Supplementary note: sequence changes in a 68-residue minibinder against a class II aldolase/adducin family protein

The target is a class II aldolase/adducin family protein from Microbacteriaceae, and the sequence used may be only one domain of it. Every structure and every effect reported here is computed, the effects coming from an interface score given by a structure prediction model; nothing has been measured.

Target sequence: MIPAHIEHIVRTQIVQTCRRLQDEGLVVGTAGNVSVRLDDGILITPSATAYETMDEDDICAVADDGRAIDPPQSPSSELGLHLAAYAASPSANAVVHFHGRWSCAAAACIADALPIIHYYAARLDAPVAVVPYAHFGSPELAASVGGALTTRRAVLMANHGATVTGRTLKEAFENARLLEWLCRLHIDSGASGKRLVLSDADAGVVAETYARRESKGRSR

Starting binder sequence: SNDGEASPEQTKKMKKLFKEYEEENDSSVKLTDKEKDMVIKVLAKAGLVSDDPEKNKEAVAEVYKALA

Modelled complex:
């Protein structure tokens, strides 16, 4: 009784996050999907459902083994990459897969990793990898995304889009916005012909600074 | 920043808000201490537990609305 009612609150947060993704240009059509991990499985967006008409009852419950529990409509066709992300990142409790314009542009022109041209990339455990193209919904795509997310909170998917993790749904949404912003910086700076790129050492110092601030706020 | 877990201090503050809501609204639903722990865990994973008392009050109100 209590778990089912509280689960509804999480369903509402997923629907609201999807609408914010759409409003901020991070999805095109029905592309994109959002999930939250709970103790006994995940809640994930359905396949092929318009965000403007989606409600809490459309959100799918999926067991840890990928079996759909509720509702009878199919979960997202990218369920596999959500499960792979959760397997790769034990601290992740939310996954956002999105097709932001600038993330897609970066994923169309970068082969290995997004160059670190702004120190905020350290919040994503930069550098953000670009995994090779594979068919949407395929086990190959899920494996590539999962592999990249073992040490990172974000991945670009060549010729496709992006996937991010968060310890909460709010953090995952903010990471999606941050990745889109970093990708826009990359594209916009390309006209200059050369970018100043932070070393891994400098990025590492920033990451350590964020970790210390988070520990102090975590005593919070 | 949300790490998906409520700190002991946040948990204590949230439990106080649950008690205050039940008393102020004459709630027919009363949560046990263990039920409050379970609810706080789920809210924290969703990013609904913070240091902002007004946001926390809104989250508590949504819990009782969902249970009604």
């Amino acid at each position: 009784m209590i778990p089912a009612h509280i689960e509804h609150i999480v369903r509402t947060q997923i629907v609201q996050t999807c609408r914010r993704l759409q409003d901020e240009g991070l999805v095109v059509g029905t592309a994109g999907n959002v999930s939250v991990r709970l103790d006994d499985g995940i809640l994930i967006t359905p396949s092929a459902t318009a965000y403007e008409t989606m409600d809490e009852d459309d959100i799918c419950a999926v067991a840890d083994d990928g079996r759909a529990i509720d509702p009878p409509q199919s979960p997202s066709s990218e369920l596999g990459l959500h499960l792979a992300a959760y397997a790769a990142s034990p601290s992740a409790n939310a996954v956002v897969h999105f097709h932001g314009r600038w993330s897609c542009a970066a994923a169309a022109c970068i082969a290995d990793a997004l160059p670190i041209i702004h120190y905020y990339a350290a919040r994503l455990d930069a550098p953000v990898a670009v995994v090779p193209y594979a068919h949407f919904g395929s086990p190959e795509l899920a494996a590539s995304v999962g592999g990249a997310l073992t040490t990172r909170r974000a991945v670009l998917m060549a010729n496709h889009g992006a996937t991010v993790t968060g310890r909460t749904l709010k953090e995952a949404f903010e990471n999606a916005r941050l990745l889109e912003w970093l990708c826009r910086l990359h594209i916009d700076s390309g006209a200059s012909g050369k970018r100043l790129v932070l070393s891994d050492a400098d990025a590492g110092v920033v990451a350590e600074t964020y970790a210390r601030r988070e520990s102090k706020g975590r005593s919070r | 920043s949300n790490d998906g877990e409520a700190s002991p201090e946040q948990t204590k503050k949230m439990k106080k808000l649950f008690k205050e809501y039940e008393e102020e609204n004459d709630s027919s639903v009363k949560l046990t201490d263990k039920e409050k722990d379970m609810v706080i865990k789920v809210l924290a994973k969703a990013g609904l537990v913070s240091d902002d008392p007004e946001k926390n009050k809104e989250a508590v109100a949504e819990v009782y609305k969902a249970l009604a």

In the starting design, binder helices 2 and 3 lie against a target helix that presents H5, I6, I9 and Q13. From helix 2, V39 and V42 pack on target I6 and L43 on I9, while K41 and K45 both form salt bridges with target D39. From helix 3, V63, A66 and L67 cover I2, H5, I6 and I9. At the edge, D3 in the binder's N-terminal loop pairs with target R218. Each design below changes the best design so far, called the working design.

(1) Design 1 combines E to R at position 5, in the N-terminal loop, with E to H at position 62, in helix 3. Together, compared with the starting design, they are predicted to produce much tighter binding, and both are carried forward. E5 lightly touches target R218 and E62 lightly touches I9; neither R5 nor H62 keeps a steady contact. Elsewhere, V42 gains packing on V10, and the backbone of A46 gains a hydrogen bond with that of K170. The direct contacts do not explain the size of the gain, and the pair cannot be separated here.

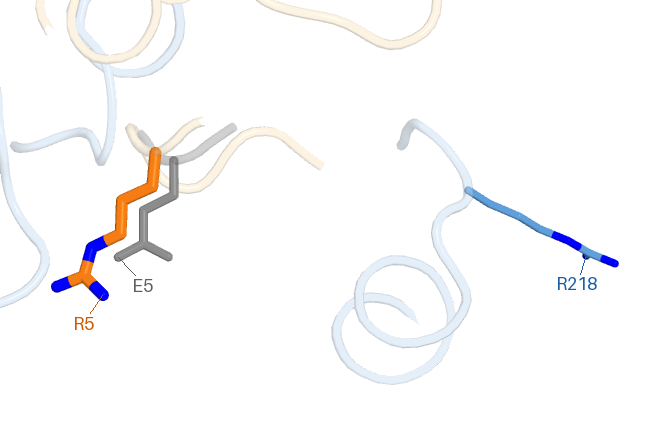
E5R near target R218, with the old side chain in gray, the new one in orange and the target in blue. In every panel, a dashed line is a polar contact in that particular model; some don't hold up in repeat predictions, and the text doesn't count them.

(2) Design 2 changes E to D at position 35, on helix 2. The variant's predicted affinity for the target decreases sharply, and E35 stays. In the working design E35 packs on target I6; D35 has no steady contact, and K45 loses its packing on L38 and its hydrogen bond to N93. Aspartate carries the same charge on a shorter side chain, so lost reach is the likely reason.

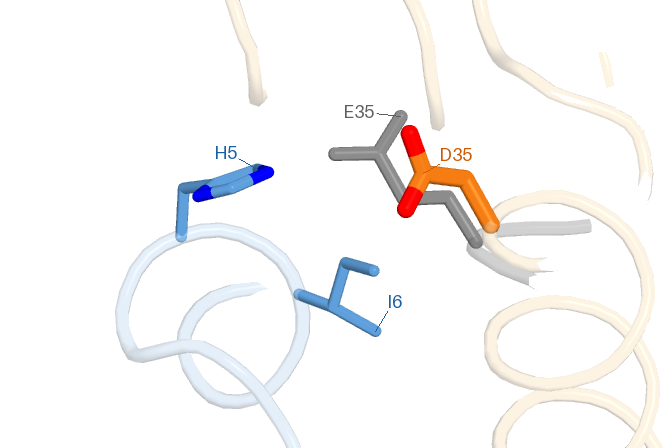
E35D, drawn with target residues H5 and I6.

(3) Design 3 combines V to I at position 42, on helix 2, with H to E at position 62, which restores the starting residue there. Our model suggests that the pair does not affect recognition of the target, and neither change is kept. V42 packs on target I6 and V10, whereas I42 keeps only I6. E62 touches I9 lightly, where H62 has no steady contact. Small gains, such as E35 on I2, accompany small losses, including the backbone bond between A46 and K170, which may be why the total hardly moves.

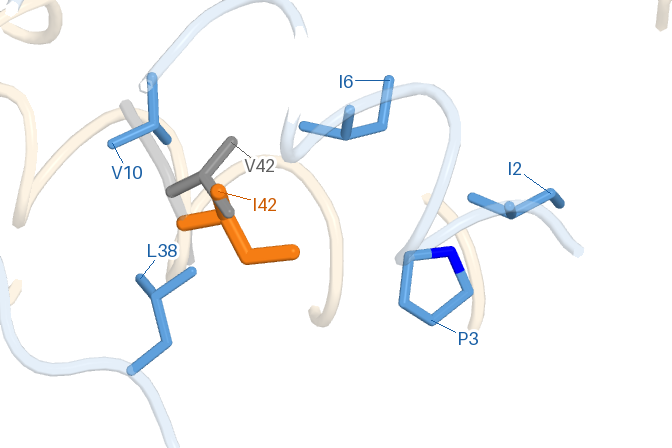
V42I, drawn with target residues I2, P3, I6, V10 and L38.

(4) Design 4 changes A to I at position 66, on the target-facing side of helix 3. From what the model says, this likely enhances binding by a clear margin, and I66 joins the working design. A66 has no steady contact in the working design, while I66 packs on target I9 and T12. The larger nonpolar side chain probably covers surface that alanine is too small to reach, and this outweighs the loss of K45 packing on L38.

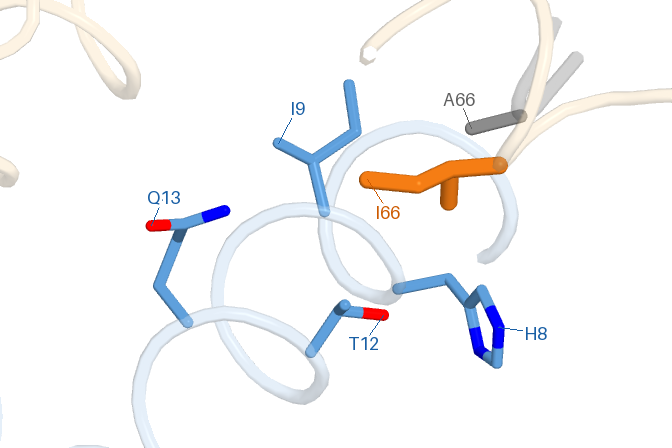
A66I, drawn with target residues H8, I9, T12 and Q13.

(5) Design 5 changes K to P at position 41, within helix 2. On the prediction, I'd call it a clear loser for binding the target, and K41 remains. The lysine's salt bridge with target D39 disappears, and P41 makes no steady contact. V39 and V42 also lose their packing on I9. Proline cannot carry a charge and tends to disrupt helices, so either effect, or both, could be responsible.

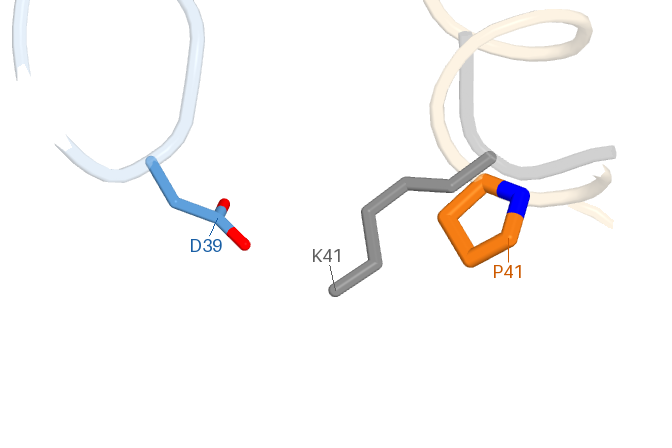
K41P, drawn with target residue D39.

(6) Design 6 changes N to E at position 2, in the N-terminal loop. Compared with the working design, it is predicted to produce equivalent binding, and N2 is kept. N2 only brushes target R167 and T168. E2 forms a salt bridge with R167, and its backbone hydrogen-bonds to the same residue, but its negative charge also sits close to that of E214. Attraction and repulsion may roughly cancel.

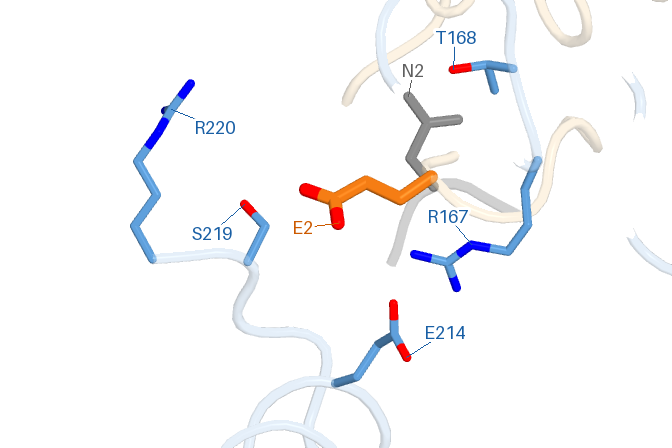
N2E, drawn with target residues R167, T168, E214, S219 and R220.

(7) Design 7 changes N to S at the same position 2. The variant's predicted affinity for the target is maintained, and N2 again stays. S2 hydrogen-bonds to target E214, and its backbone bonds to R167, in place of asparagine's light touches on R167 and T168. The added polar contacts bring no visible benefit, perhaps because they lie at the edge of the interface.

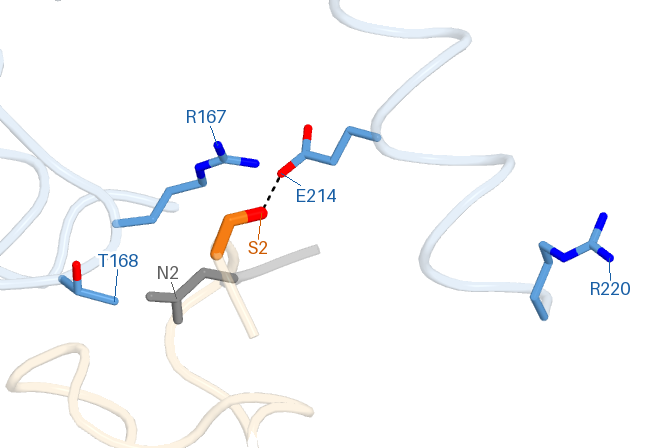
N2S, drawn with target residues R167, T168, E214 and R220.

(8) Design 8 combines L to W at position 43, on helix 2, with L to I at position 48, in the loop that follows. Our model suggests that the pair strongly hinders recognition of the target, and both leucines are retained. L43 lightly touches target I9, and L48 packs on Q13. With both changed, the model no longer places the binder with confidence, so there are no new contacts to compare. Tryptophan's bulk may be hard to fit, but the two changes are not separated.

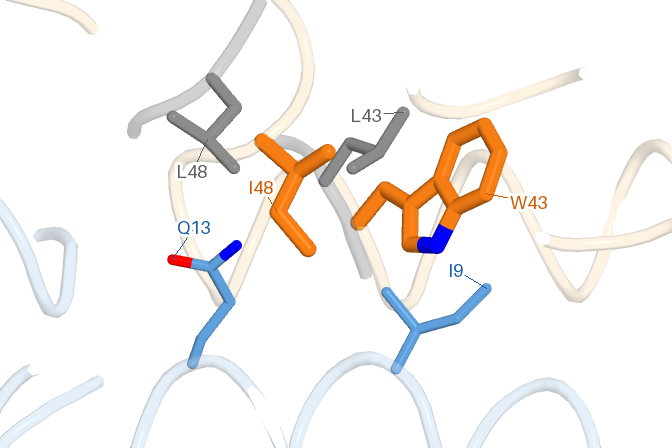
L43W and L48I, drawn with target residues I9 and Q13.

(9) Design 9 changes V to F at position 63, on helix 3. From what the model says, this likely diminishes binding by a large margin, and V63 stays. Valine packs on target I9; with phenylalanine the predicted placement becomes unreliable. Both side chains are nonpolar, so the larger aromatic ring is the more probable source of trouble.

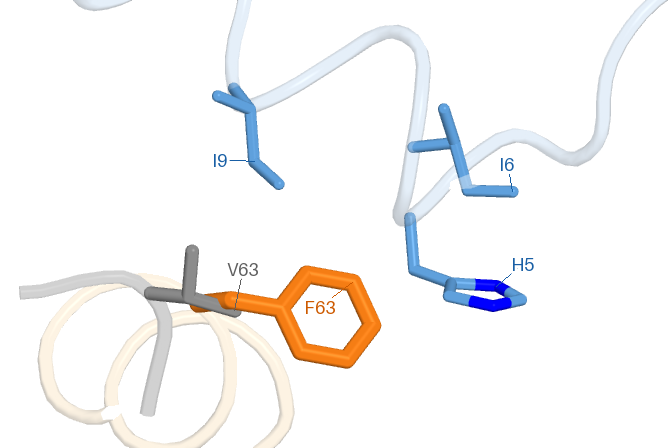
V63F, drawn with target residues H5, I6 and I9.

(10) Design 10 combines A to V at position 44, on helix 2, with L to M at position 67, near the end of helix 3. On the prediction, I'd call the pair a clear loser for binding the target, and neither is kept. V44 touches target T168 as lightly as A44 does. L67 packs on H5 and I9, but M67 packs on I6 instead, and the whole binder shifts. E35 and M38 lose I6, and V39 loses I9. Which change causes the shift is not resolved.

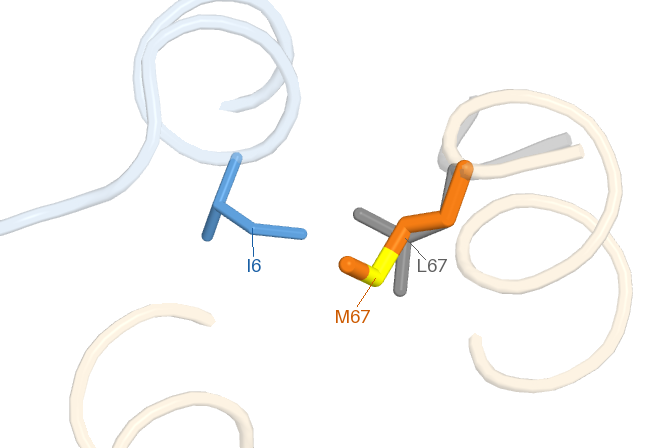
L67M near target I6, with the old binder laid onto the new pose.

(11) Design 11 combines V to P at position 42, on helix 2, with G to N at position 47, in the loop just after it. Together, compared with the working design, they are predicted to produce much looser binding, and both are dropped. V42 packs on target I6, I9 and V10, and G47 lightly touches T168 and K170. The changed binder has no dependable placement. Proline within a helix is a plausible cause, although the asparagine's share is unknown.

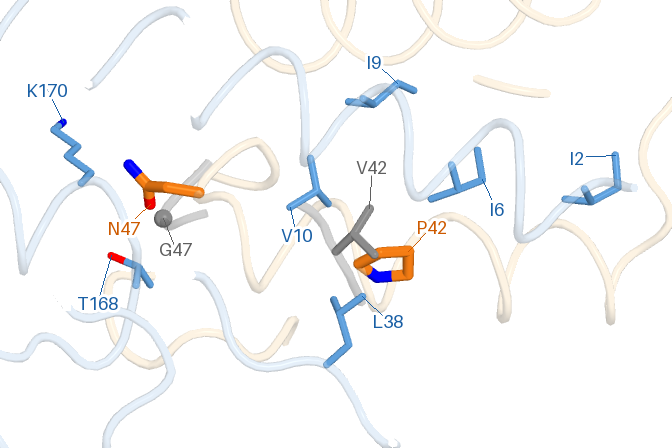
V42P and G47N, drawn with target residues I2, I6, I9, V10, L38, T168 and K170.

(12) Design 12 changes A to D at position 46, at the end of helix 2. The variant's predicted affinity for the target decreases greatly, and A46 is retained. The backbone bond with target K170 survives, and D46 packs on Q13, but V42 loses its packing on I9. The new negative charge has no salt bridge to satisfy it, which may account for the cost.

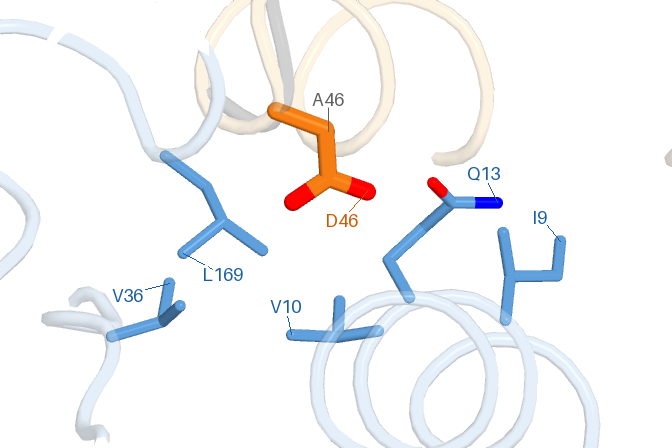
A46D, drawn with target residues I9, V10, Q13, V36 and L169.

(13) Design 13 changes A to L at the same position 46. Our model suggests that this clearly enhances recognition of the target, and L46 enters the working design. The backbone bond with target K170 is again kept, while the leucine side chain packs on V10, Q13 and L169. H62 also gains a hydrogen bond to Q13. A larger nonpolar side chain probably suits the largely nonpolar surroundings here.

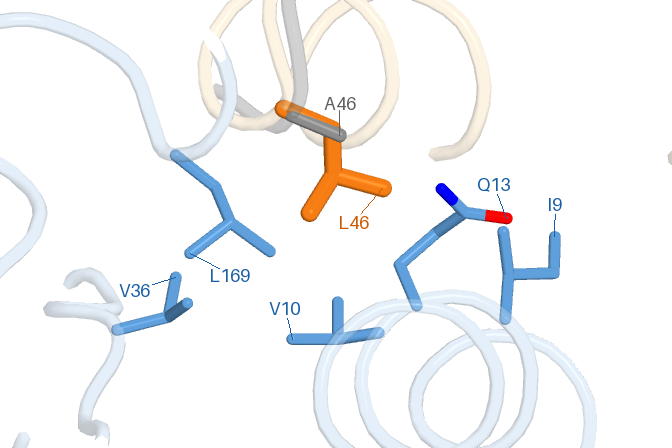
A46L, drawn with target residues I9, V10, Q13, V36 and L169.

(14) Design 14 changes D to N at position 3, in the N-terminal loop. From what the model says, this likely has no effect on binding, and D3 stays. Both residues lightly touch target N93 and R167. Losing the negative charge seems to matter little, presumably because D3 forms no salt bridge in the working design.

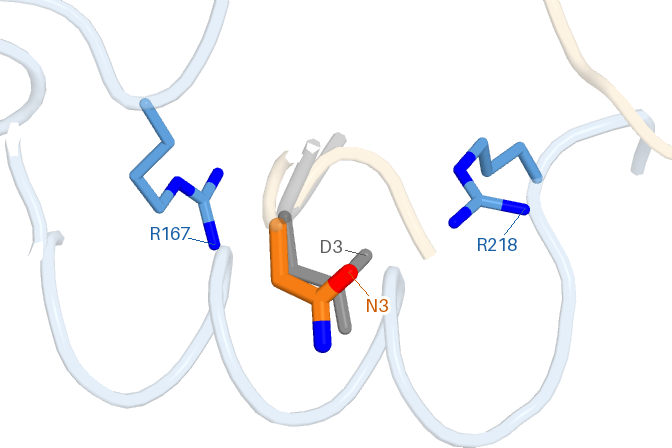
D3N, drawn with target residues R167 and R218.

(15) Design 15 tries N to E at position 2 again, now alongside I66 and L46. On the prediction, I'd call it neutral for binding the target, and N2 is kept. N2 now hydrogen-bonds to target E214 and packs on it, and its backbone bonds to R167. E2 keeps the backbone bond and the packing, but replaces the bond to E214 with a nearby like charge. The expected penalty does not appear, and the contacts do not say why.

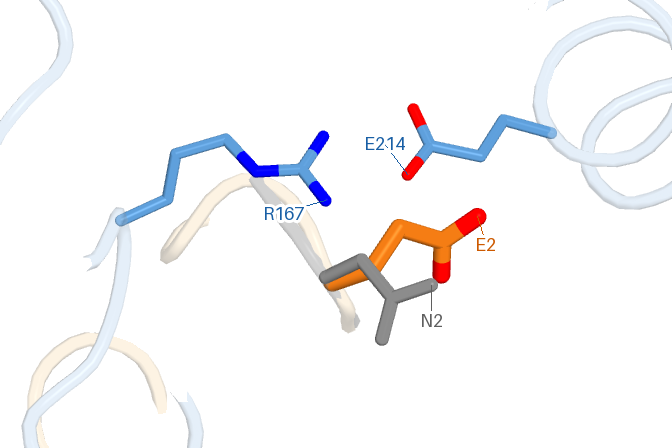
N2E, drawn with target residues R167 and E214.

(16) Design 16 changes M to Q at position 38, on helix 2. Compared with the working design, it is predicted to produce equivalent binding, and M38 stays. Both side chains pack on target P3 and I6. They are similar in length, which may be why a polar group is tolerated.

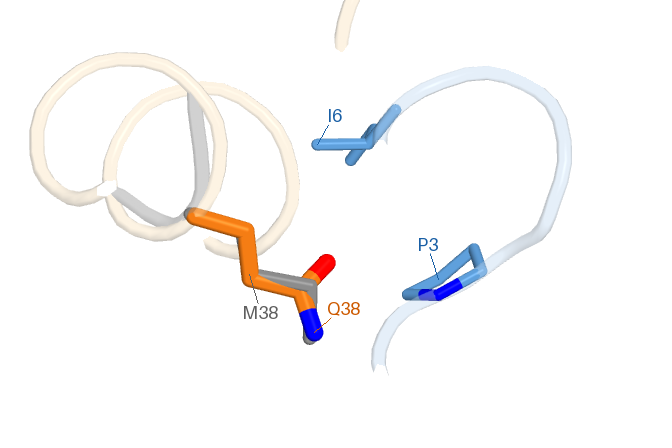
M38Q, drawn with target residues P3 and I6.

(17) Design 17 changes H to E at position 62, on helix 3, this time alone. The variant's predicted affinity for the target is maintained, and H62 is kept. The histidine's hydrogen bond to target Q13 gives way to light touches on Q13 and Q16. That bond therefore appears to contribute little.

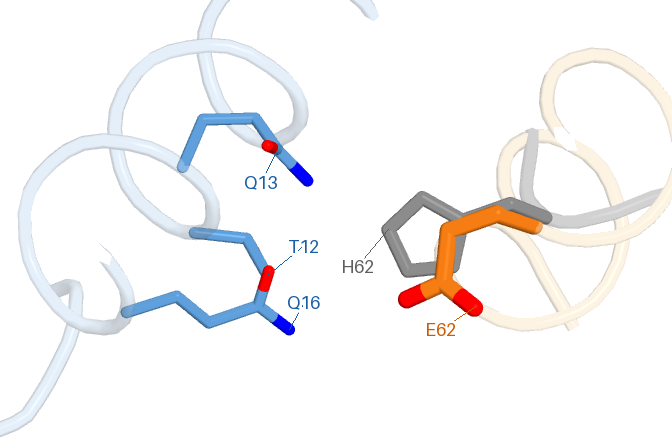
H62E, drawn with target residues T12, Q13 and Q16.

(18) Design 18 combines D to N at position 3 with M to Q at position 38. Our model suggests that the pair does not affect recognition of the target, and neither is adopted. N3 still lightly touches target N93 and R167, and Q38 still packs on P3 and I6. The result matches those of the two changes made singly.

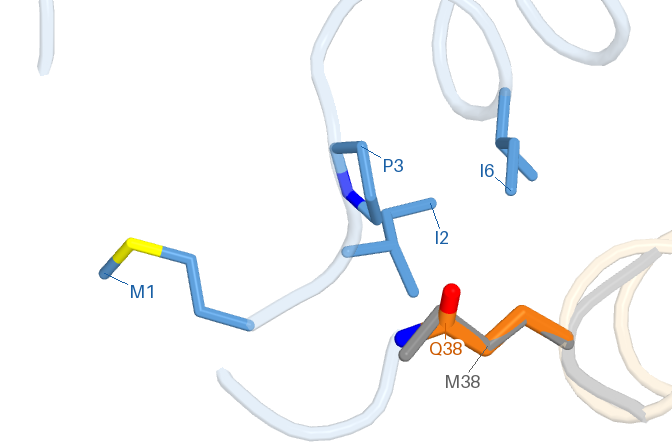
M38Q, drawn with target residues M1, I2, P3 and I6.

The best design overall is therefore the one reached in design 13, which carries E5R, E62H, A66I and A46L and is predicted to bind far better than the starting design.

Final binder sequence: SNDGRASPEQTKKMKKLFKEYEEENDSSVKLTDKEKDMVIKVLAKLGLVSDDPEKNKEAVAHVYKILA

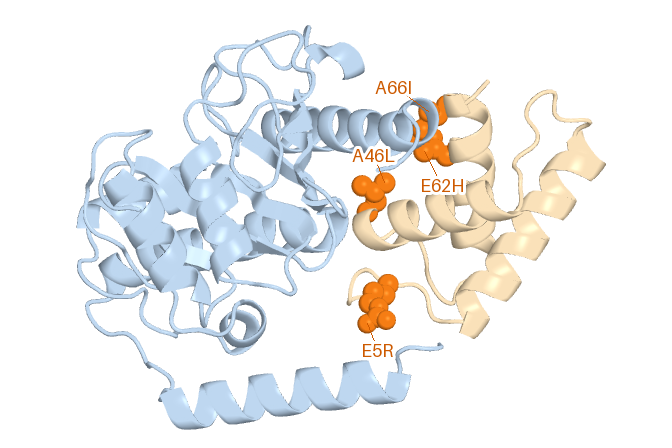
The whole final complex, with the target in pale blue, the binder in pale orange and the side chains that differ from the start as orange spheres.

What the predictions favor is a mostly nonpolar binder surface, closely fitted to the target helix that carries I6, I9, V10 and Q13. Positions 46 and 66 favor medium-sized nonpolar side chains: leucine at 46 reaches V10, Q13 and L169, and isoleucine at 66 reaches H8, I9 and T12. Aspartate at 46 is best avoided. Valine suits position 63, where phenylalanine appears too large. At position 42, valine packs on I9 and V10; isoleucine seems tolerated, though it was tried only beside H62E, and proline is a poor prospect, though it was tried only beside G47N.

Charge matters at the rim of this patch. Lysines at 41 and 45 pair with target D39, and K45 also bonds to the backbone of R37. Replacing K41 with proline is costly, but that result does not separate lost charge from a disturbed helix. Position 35 favors glutamate, which packs on I6 and bonds to H5, over the shorter aspartate.

Leucines at 43, 48 and 67 are worth keeping, with some doubt, since their replacements were tested only in pairs. Positions 2, 3, 38 and 62 tolerate the changes tried, so they offer freedom more than gain. Because H62E alone is neutral in the later design, the early large improvement may owe more to R5, but R5 was never tested alone and its contacts offer no explanation.